Interviewer: The binder covers a patch of helix, strand and loop on the Haemophilus sulfur relay protein TusB/DsrH.

The target sequence is: MLYTFSQAHYSVAELNHWFAGLTADDAVVLWQDGVYLPLHHPTLLPLSGIKLFALEPDVRARGLLERYTELAIEVIDYPALVSVSETYFPQIAL

The starting minibinder is: MNKSEYYAALLREIAGKPESEARRLRREFDAFFDSLSEEERRAFEKLTPKQFAAIFLLKRAALQ

Folding the sequences together gives this model.
Amino acid sequence: MLYTFSQAHYSVAELNHWFAGLTADDAVVLWQDGVYLPLHHPTLLPLSGIKLFALEPDVRARGLLERYTELAIEVIDYPALVSVSETYFPQIAL
Amino acid sequence: MNKSEYYAALLREIAGKPESEARRLRREFDAFFDSLSEEERRAFEKLTPKQFAAIFLLKRAALQ
Repeated sequence: MLYTFSQAHYSVAELNHWFAGLTADDAVVLWQDGVYLPLHHPTLLPLSGIKLFALEPDVRARGLLERYTELAIEVIDYPALVSVSETYFPQIAL
Repeated sequence: MNKSEYYAALLREIAGKPESEARRLRREFDAFFDSLSEEERRAFEKLTPKQFAAIFLLKRAALQ
């Protein structure tokens, strides 16, 4: 499955629900306002042992590139996002 | 970027959809394509039409 998080604000209960079910067959992508999640929830993100990505154009557009240099979250471009979506499917958009 | 070529790639990704859904997707694709900022256009010009269609479909699913 591909889990995409697009919003800046989720409850801890929502995040715990989605993260508890993740396996090696899943990937997480932070895009749009979802790139704020590691800053809003530093004790929940990054995820250990899970494919976790943030979309570089969305990180850059929000001025977060420097903040992301200290995070254990891979920053990817659009071609890489397409490749991720070809490996991890279908999408659950959150 | 060639809009017609990118739309043709979209149709291949959604082959078998009803005609009414294809018309809705065309309108959504046109709106998405026409709303791209200059920065987004530069980022997307390096994508193949198939890759662009994949990104459009991912973003479309996120809006539903």

How do they meet?

Designer: The binder's third and fourth helices and their connecting loop rest against target Trp31, Tyr78, Pro79, Leu81 and Val82, a largely hydrophobic surface bordered by Ser85 and Gln91. All structures and effects here are computed, not measured experimentally. Each variant mutates the baseline, the best binder so far, and is compared with it.

Interviewer: Binder Leu47 rests on target Tyr78 and Pro79, while Ala62 grazes Trp31 and Ala93. What happens with Leu47→Lys and Ala62→Phe?

Designer: Binding probably deteriorates sharply, and no reliable pose emerges. Lysine may suit the hydrophobic contact poorly, or phenylalanine may not fit.

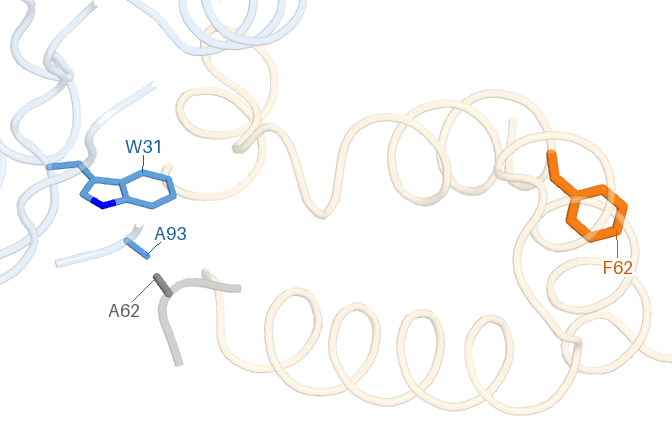
Ala62→Phe is overlaid on the baseline pose, with the old side chain gray, the new orange, and target Trp31 and Ala93 blue. Each close-up shows one of several predicted models, with close polar atoms joined by dashes; some don't hold up in repeat predictions, and the text doesn't count them.

Interviewer: Leu58 contacts target Trp31, Ser85 and Gln91, with a backbone hydrogen bond to Gln91; Ala61 brushes Gln91 and Ala93. What is expected from Leu58→Asn and Ala61→Gln?

Designer: They are expected to diminish binding greatly. The binder's placement becomes uncertain, perhaps because polar asparagine cannot replace leucine's packing.

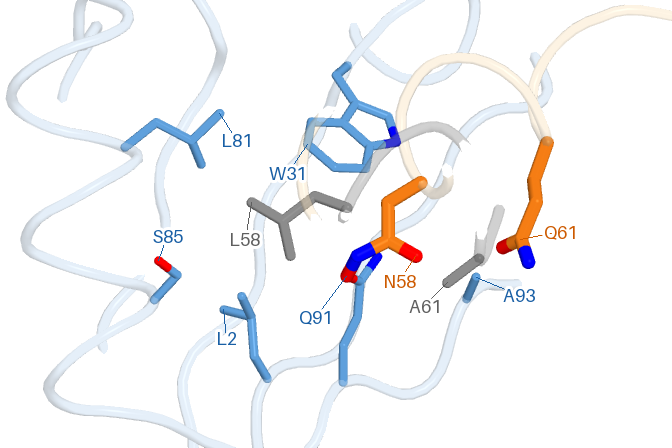
Leu58→Asn and Ala61→Gln appear with target Trp31, Ser85, Gln91 and Ala93.

Interviewer: Gln51 meets target Val82, and Lys59 lies against Trp31 and Tyr78. Do Gln51→Leu and Lys59→Gln make a stronger binder?

Designer: No, a much weaker one is predicted, without a dependable pose. Lysine's long, positive side chain may suit those aromatic rings better.

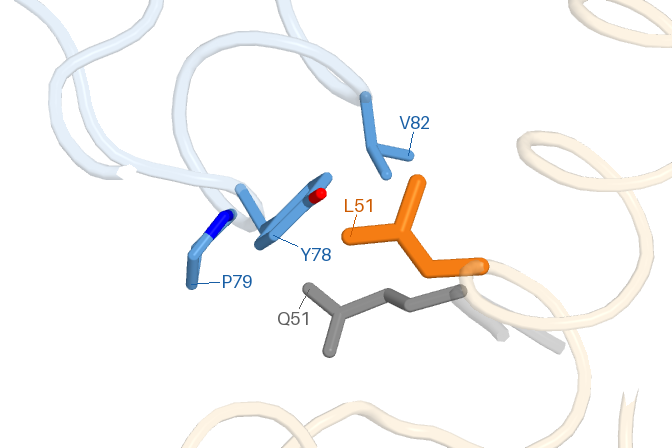
Gln51→Leu is overlaid on the baseline pose near target Pro79 and Val82.

Interviewer: Glu39 skims target Arg60, and Ala43 touches Tyr78. Do Glu39→Ile and Ala43→Ser strengthen the hold?

Designer: No, predicted binding stays roughly where it was. Isoleucine makes no lasting contact, while serine, presumably small enough, still meets Tyr78. Neither is kept.

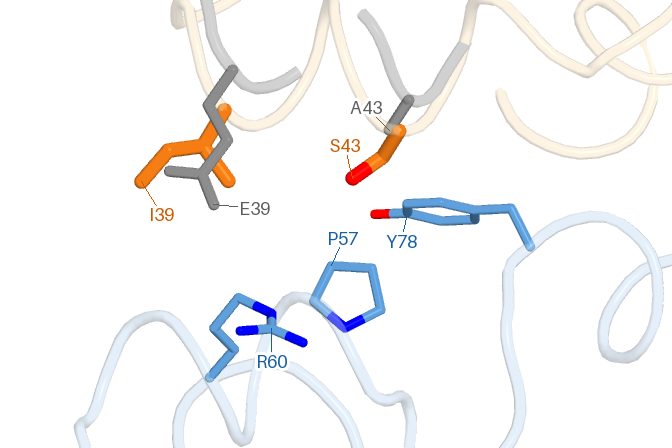
Glu39→Ile and Ala43→Ser appear with target Arg60 and Tyr78.

Interviewer: Leu47→Ile and Leu58→Gln replace the leucines on target Tyr78 and Trp31, respectively. Does this variant bind more tightly?

Designer: No, modelled binding is far weaker, with no clear placement. Altered branching or added polarity could spoil the packing.

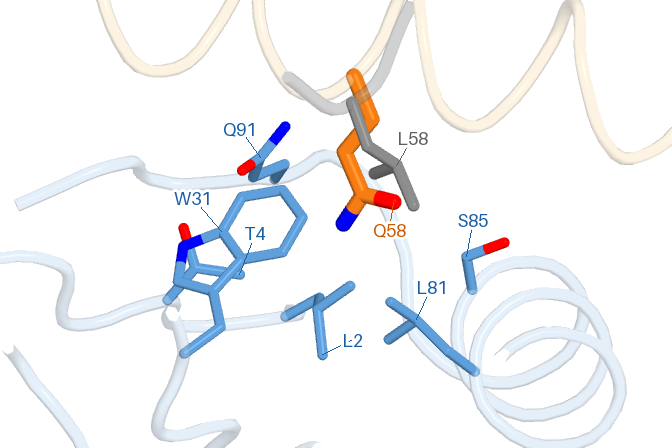
Leu58→Gln is overlaid on the baseline pose near target Trp31, Ser85 and Gln91.

Interviewer: Lys50 has no stable partner, and Ala54 touches target Val82. What happens with Lys50→Arg and Ala54→Ile?

Designer: Binding probably improves greatly, and both enter the baseline. Arginine forms a salt bridge with target Glu86, while isoleucine may cover hydrophobic Val82 more fully. Either could contribute.

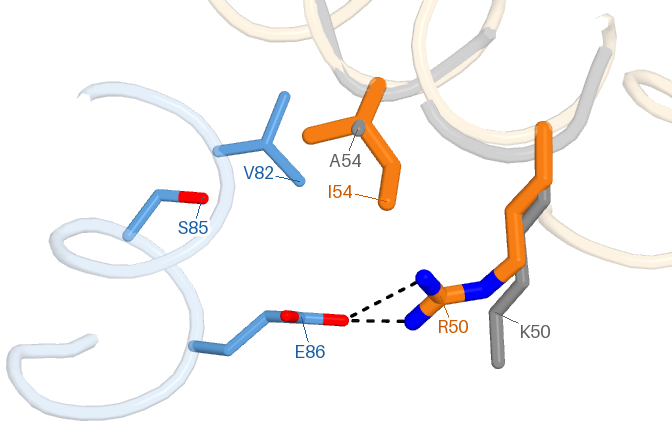
Lys50→Arg and Ala54→Ile appear with target Val82 and Glu86.

Interviewer: Leu57 and Ala61 both graze target Gln91. What should Leu57→Ser with Ala61→Ile do?

Designer: It is expected to diminish binding greatly. Ile61 packs against Gln91, but Ser57 loses contact. Elsewhere, binder Glu39 forms a salt bridge with target Arg60, and binder Glu40 approaches target Asp58. That repulsion, or serine destabilizing the helix, might explain the loss.

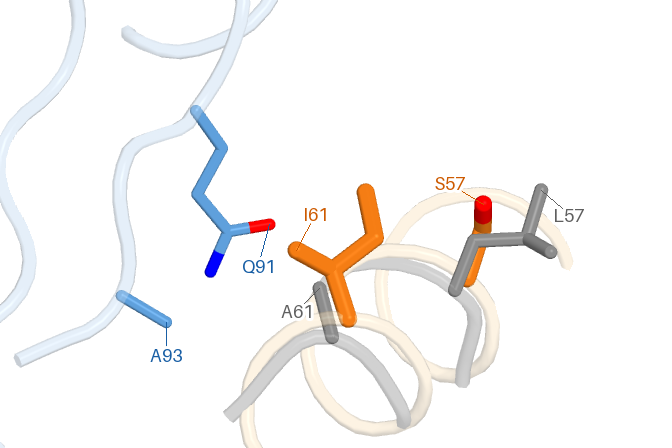
Leu57→Ser and Ala61→Ile appear with target Gln91 and Ala93.

Interviewer: Neither Leu11 nor Leu63 consistently touches the target. Is the variant with Leu11→Glu and Leu63→Ala stronger?

Designer: No, it is predicted to bind about as well, probably because both positions remain outside the interface. The baseline stands.

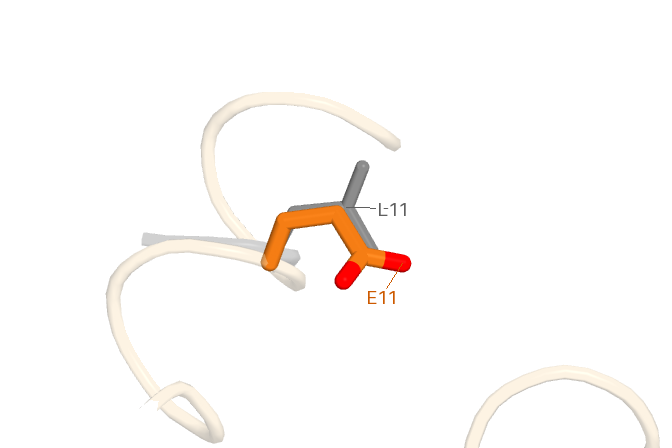
Leu11→Glu appears with no target residue close enough to draw.

Interviewer: Phe44 and Ile55 share target Tyr78, and Ile55 also meets Leu81 and Val82. Do Phe44→Met and Ile55→Gln strengthen binding?

Designer: No, computed binding gets much weaker, with no trustworthy pose. Burying a polar amide may be costly, as may losing the ring.

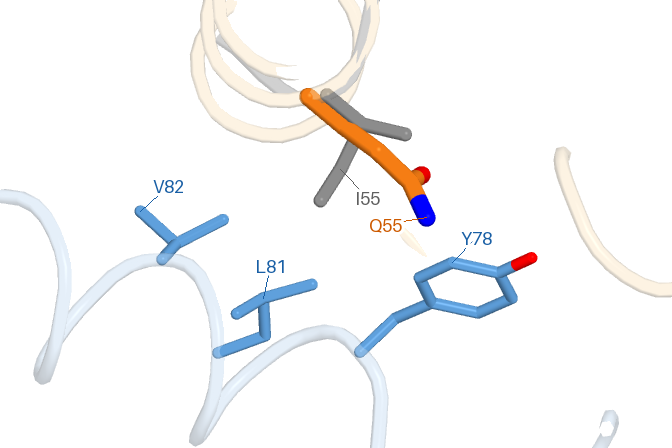
Ile55→Gln is overlaid on the baseline pose near target Tyr78, Leu81 and Val82.

Interviewer: Phe44→Asp and Leu58→Tyr change partners of target Tyr78 and Gln91. Is binding tighter?

Designer: No, it is predicted to be far weaker, and the arrangement is unresolved. Aspartate may bury a charge, and tyrosine may crowd leucine's site.

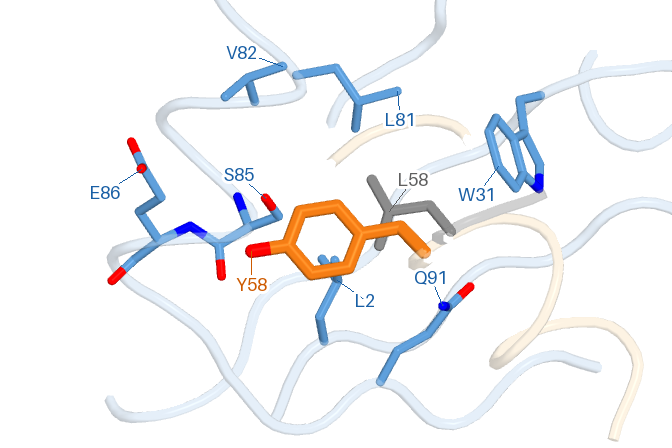
Leu58→Tyr is overlaid on the baseline pose near target Trp31, Ser85 and Gln91.

Interviewer: What happens with Leu47→Trp and Leu58→Asn, at the contacts with target Pro79 and Ser85?

Designer: Binding probably deteriorates severely, leaving no convincing pose. Every Leu58 replacement shares this result, suggesting that leucine's shape and hydrophobicity matter, though none comes alone.

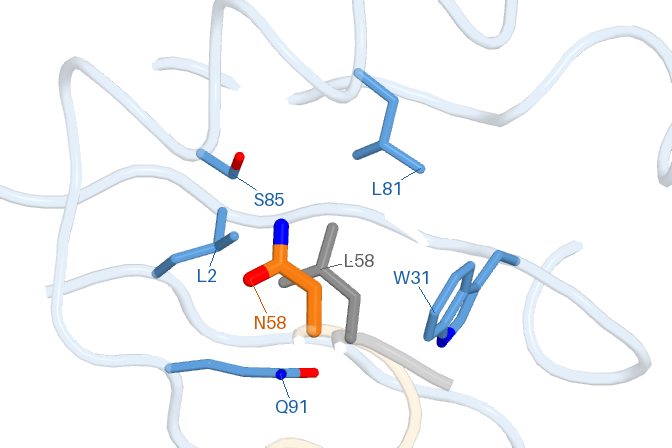
Leu58→Asn is overlaid on the baseline pose near target Trp31, Ser85 and Gln91.

Interviewer: Gln51 sits on target Val82, and Ala62 skims Trp31 and Ala93. What is expected from Gln51→His and Ala62→Ser?

Designer: They are expected to diminish binding. Histidine adds target Pro79, and serine adds faint contacts with Thr4, Ser6, Gln32 and Gln91. These contacts don't explain the decline.

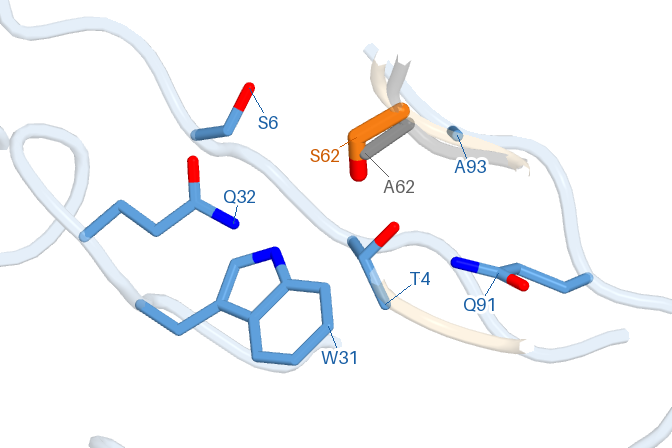
Ala62→Ser appears with target Trp31, Gln32, Gln91 and Ala93.

Interviewer: Do Gln51→Leu, at target Val82, and Lys59→Phe, at Trp31 and Tyr78, make a stronger binder?

Designer: No, a far weaker one is predicted, with no settled placement. Hydrophobicity alone seems insufficient, though either mutation could be responsible.

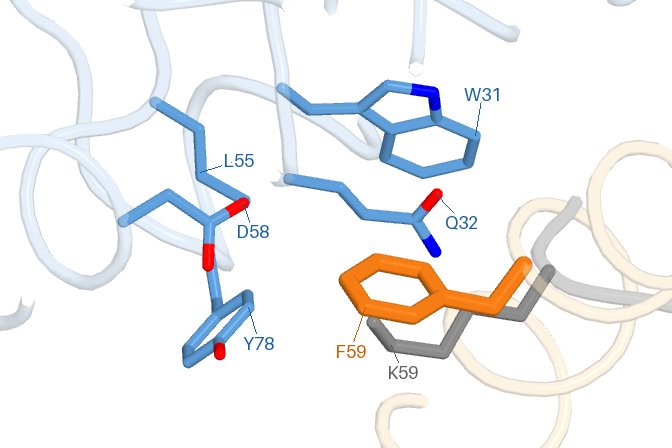
Lys59→Phe appears with target Trp31, Asp58 and Tyr78.

Interviewer: Ile55 contacts target Tyr78, Leu81 and Val82, while Ala61 brushes Gln91 and Ala93. Do Ile55→Phe and Ala61→Ile strengthen the hold?

Designer: No, modelled binding stays about level, so neither is kept. Phe55 retains Tyr78 and Leu81 but loses Val82, and Ile61 rests on Gln91. Staying hydrophobic may suffice at position 55.

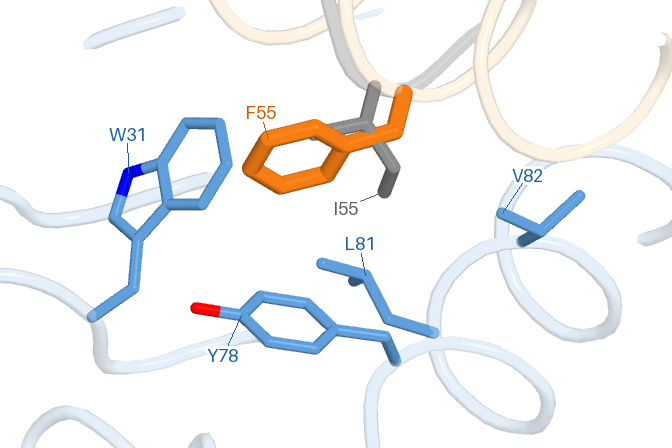
Ile55→Phe appears with target Tyr78, Leu81 and Val82.

Interviewer: Lys59 lies against target Trp31 and Tyr78; binder Arg60 has no regular partner. Is binding tighter with Lys59→Glu and Arg60→Ala?

Designer: No, computed binding is much weaker. Glu59 keeps only Trp31, and Ala60 stays unengaged. Losing the Tyr78 contact or the positive charges may be responsible.

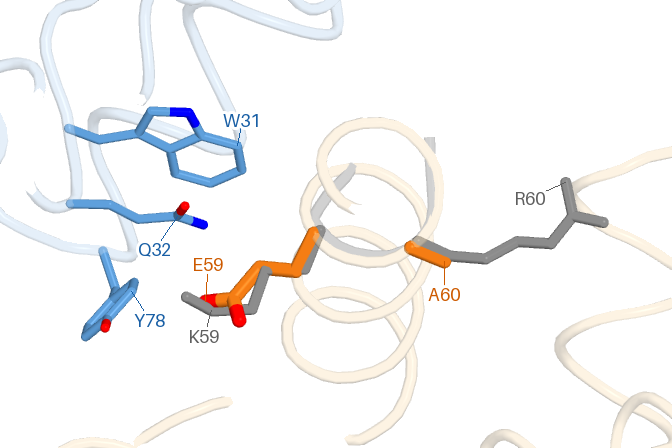
Lys59→Glu and Arg60→Ala appear with target Trp31 and Tyr78.

Interviewer: Glu5 is off the interface, while Arg50 pairs with target Glu86. What happens with Glu5→Arg and Arg50→Lys?

Designer: Binding probably deteriorates. Arg5 finds no partner and Lys50 only grazes Glu86, making the lost salt bridge the likelier cause.

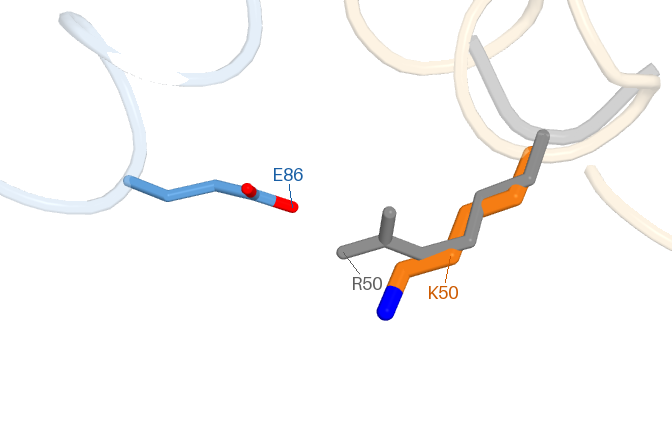
Arg50→Lys appears with target Glu86.

Interviewer: Ala61 lightly touches target Gln91 and Ala93, and Leu63 lacks a partner. What should Ala61→Glu and Leu63→Ala do?

Designer: They are expected to enhance binding, and both join the baseline. Glu61 hydrogen-bonds to Gln91. That plausibly helps, since Ala63 stays out of contact, but neither mutation is isolated.

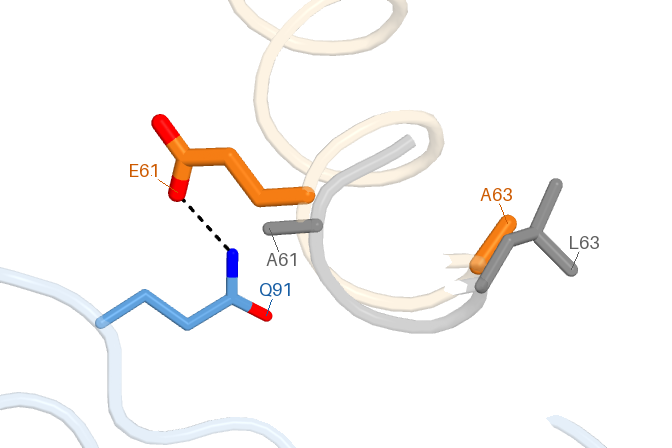
Ala61→Glu and Leu63→Ala appear with target Gln91.

Interviewer: Lys46, in the loop, has no lasting contact, while Glu61 bonds to target Gln91. Is the variant with Lys46→Pro and Glu61→Ala stronger?

Designer: No, it is predicted to be much weaker. Pro46 brushes target Pro79, and Ala61 merely skims Gln91 and Ala93. The hydrogen bond disappears, and proline may also strain the loop.

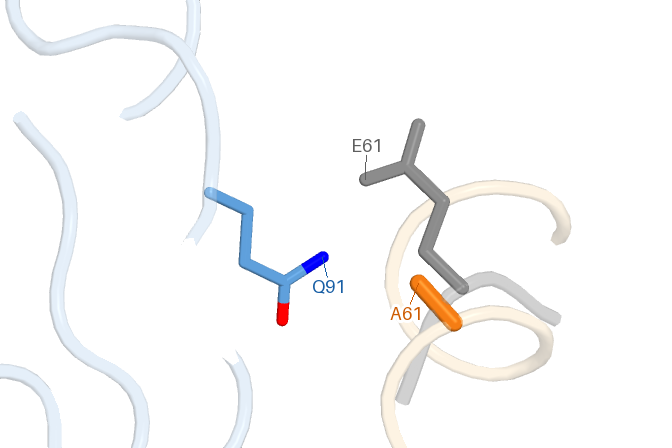
Glu61→Ala appears with target Gln91.

Interviewer: Ala43 and Phe44 both touch target Tyr78. Do Ala43→Val and Phe44→Ile strengthen binding?

Designer: No, modelled binding gets weaker. Valine keeps its contact, but isoleucine loses Tyr78, perhaps lacking phenylalanine's reach.

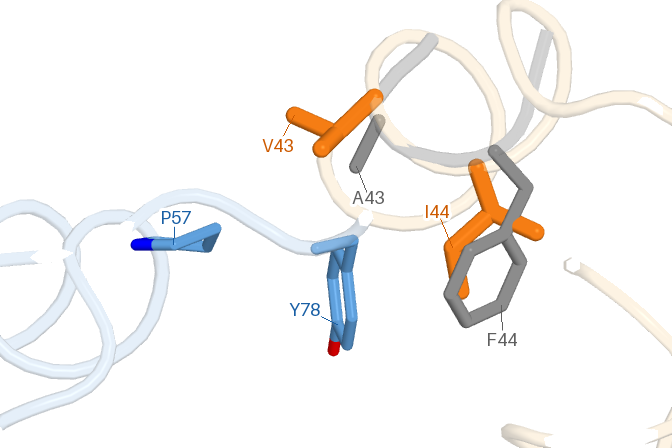
Ala43→Val and Phe44→Ile appear with target Pro57 and Tyr78.

Interviewer: Which design comes out best?

Designer: The one carrying Lys50→Arg, Ala54→Ile, Ala61→Glu and Leu63→Ala, predicted to bind far better than the start, with a confidently modelled interface.

Its sequence is: MNKSEYYAALLREIAGKPESEARRLRREFDAFFDSLSEEERRAFEKLTPRQFAIIFLLKREAAQ

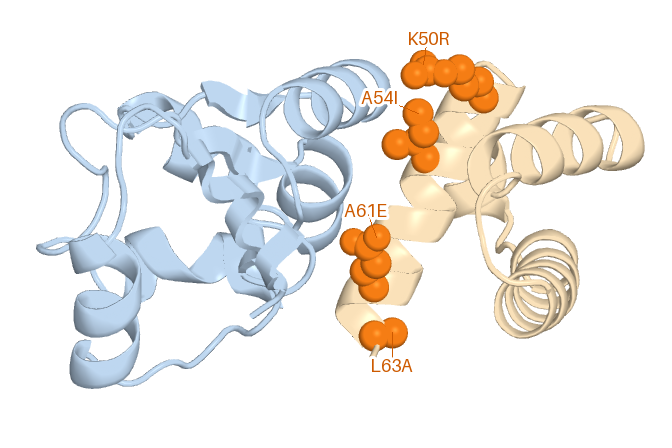
The final complex shows the target in pale blue and the binder in pale orange, with side chains that differ from the start as orange spheres.

Interviewer: What does this target want from a binder?

Designer: The predictions favor a hydrophobic center: binder Phe44, Leu47 and Ile55 around target Tyr78, a small residue at 43, Ile54 on target Val82, and Leu58 against target Ser85 and Gln91. They also favor keeping binder Gln51 on Val82 and Lys59 along the target's Trp31 and Tyr78 rings. At the polar edges, they favor Arg50 for target Glu86 and Glu61 for target Gln91.

Because the mutations come in pairs, individual preferences remain inferences. Still, the predictions argue against polar or charged replacements in the hydrophobic center, a bulky ring at 58, and negative charge at 59.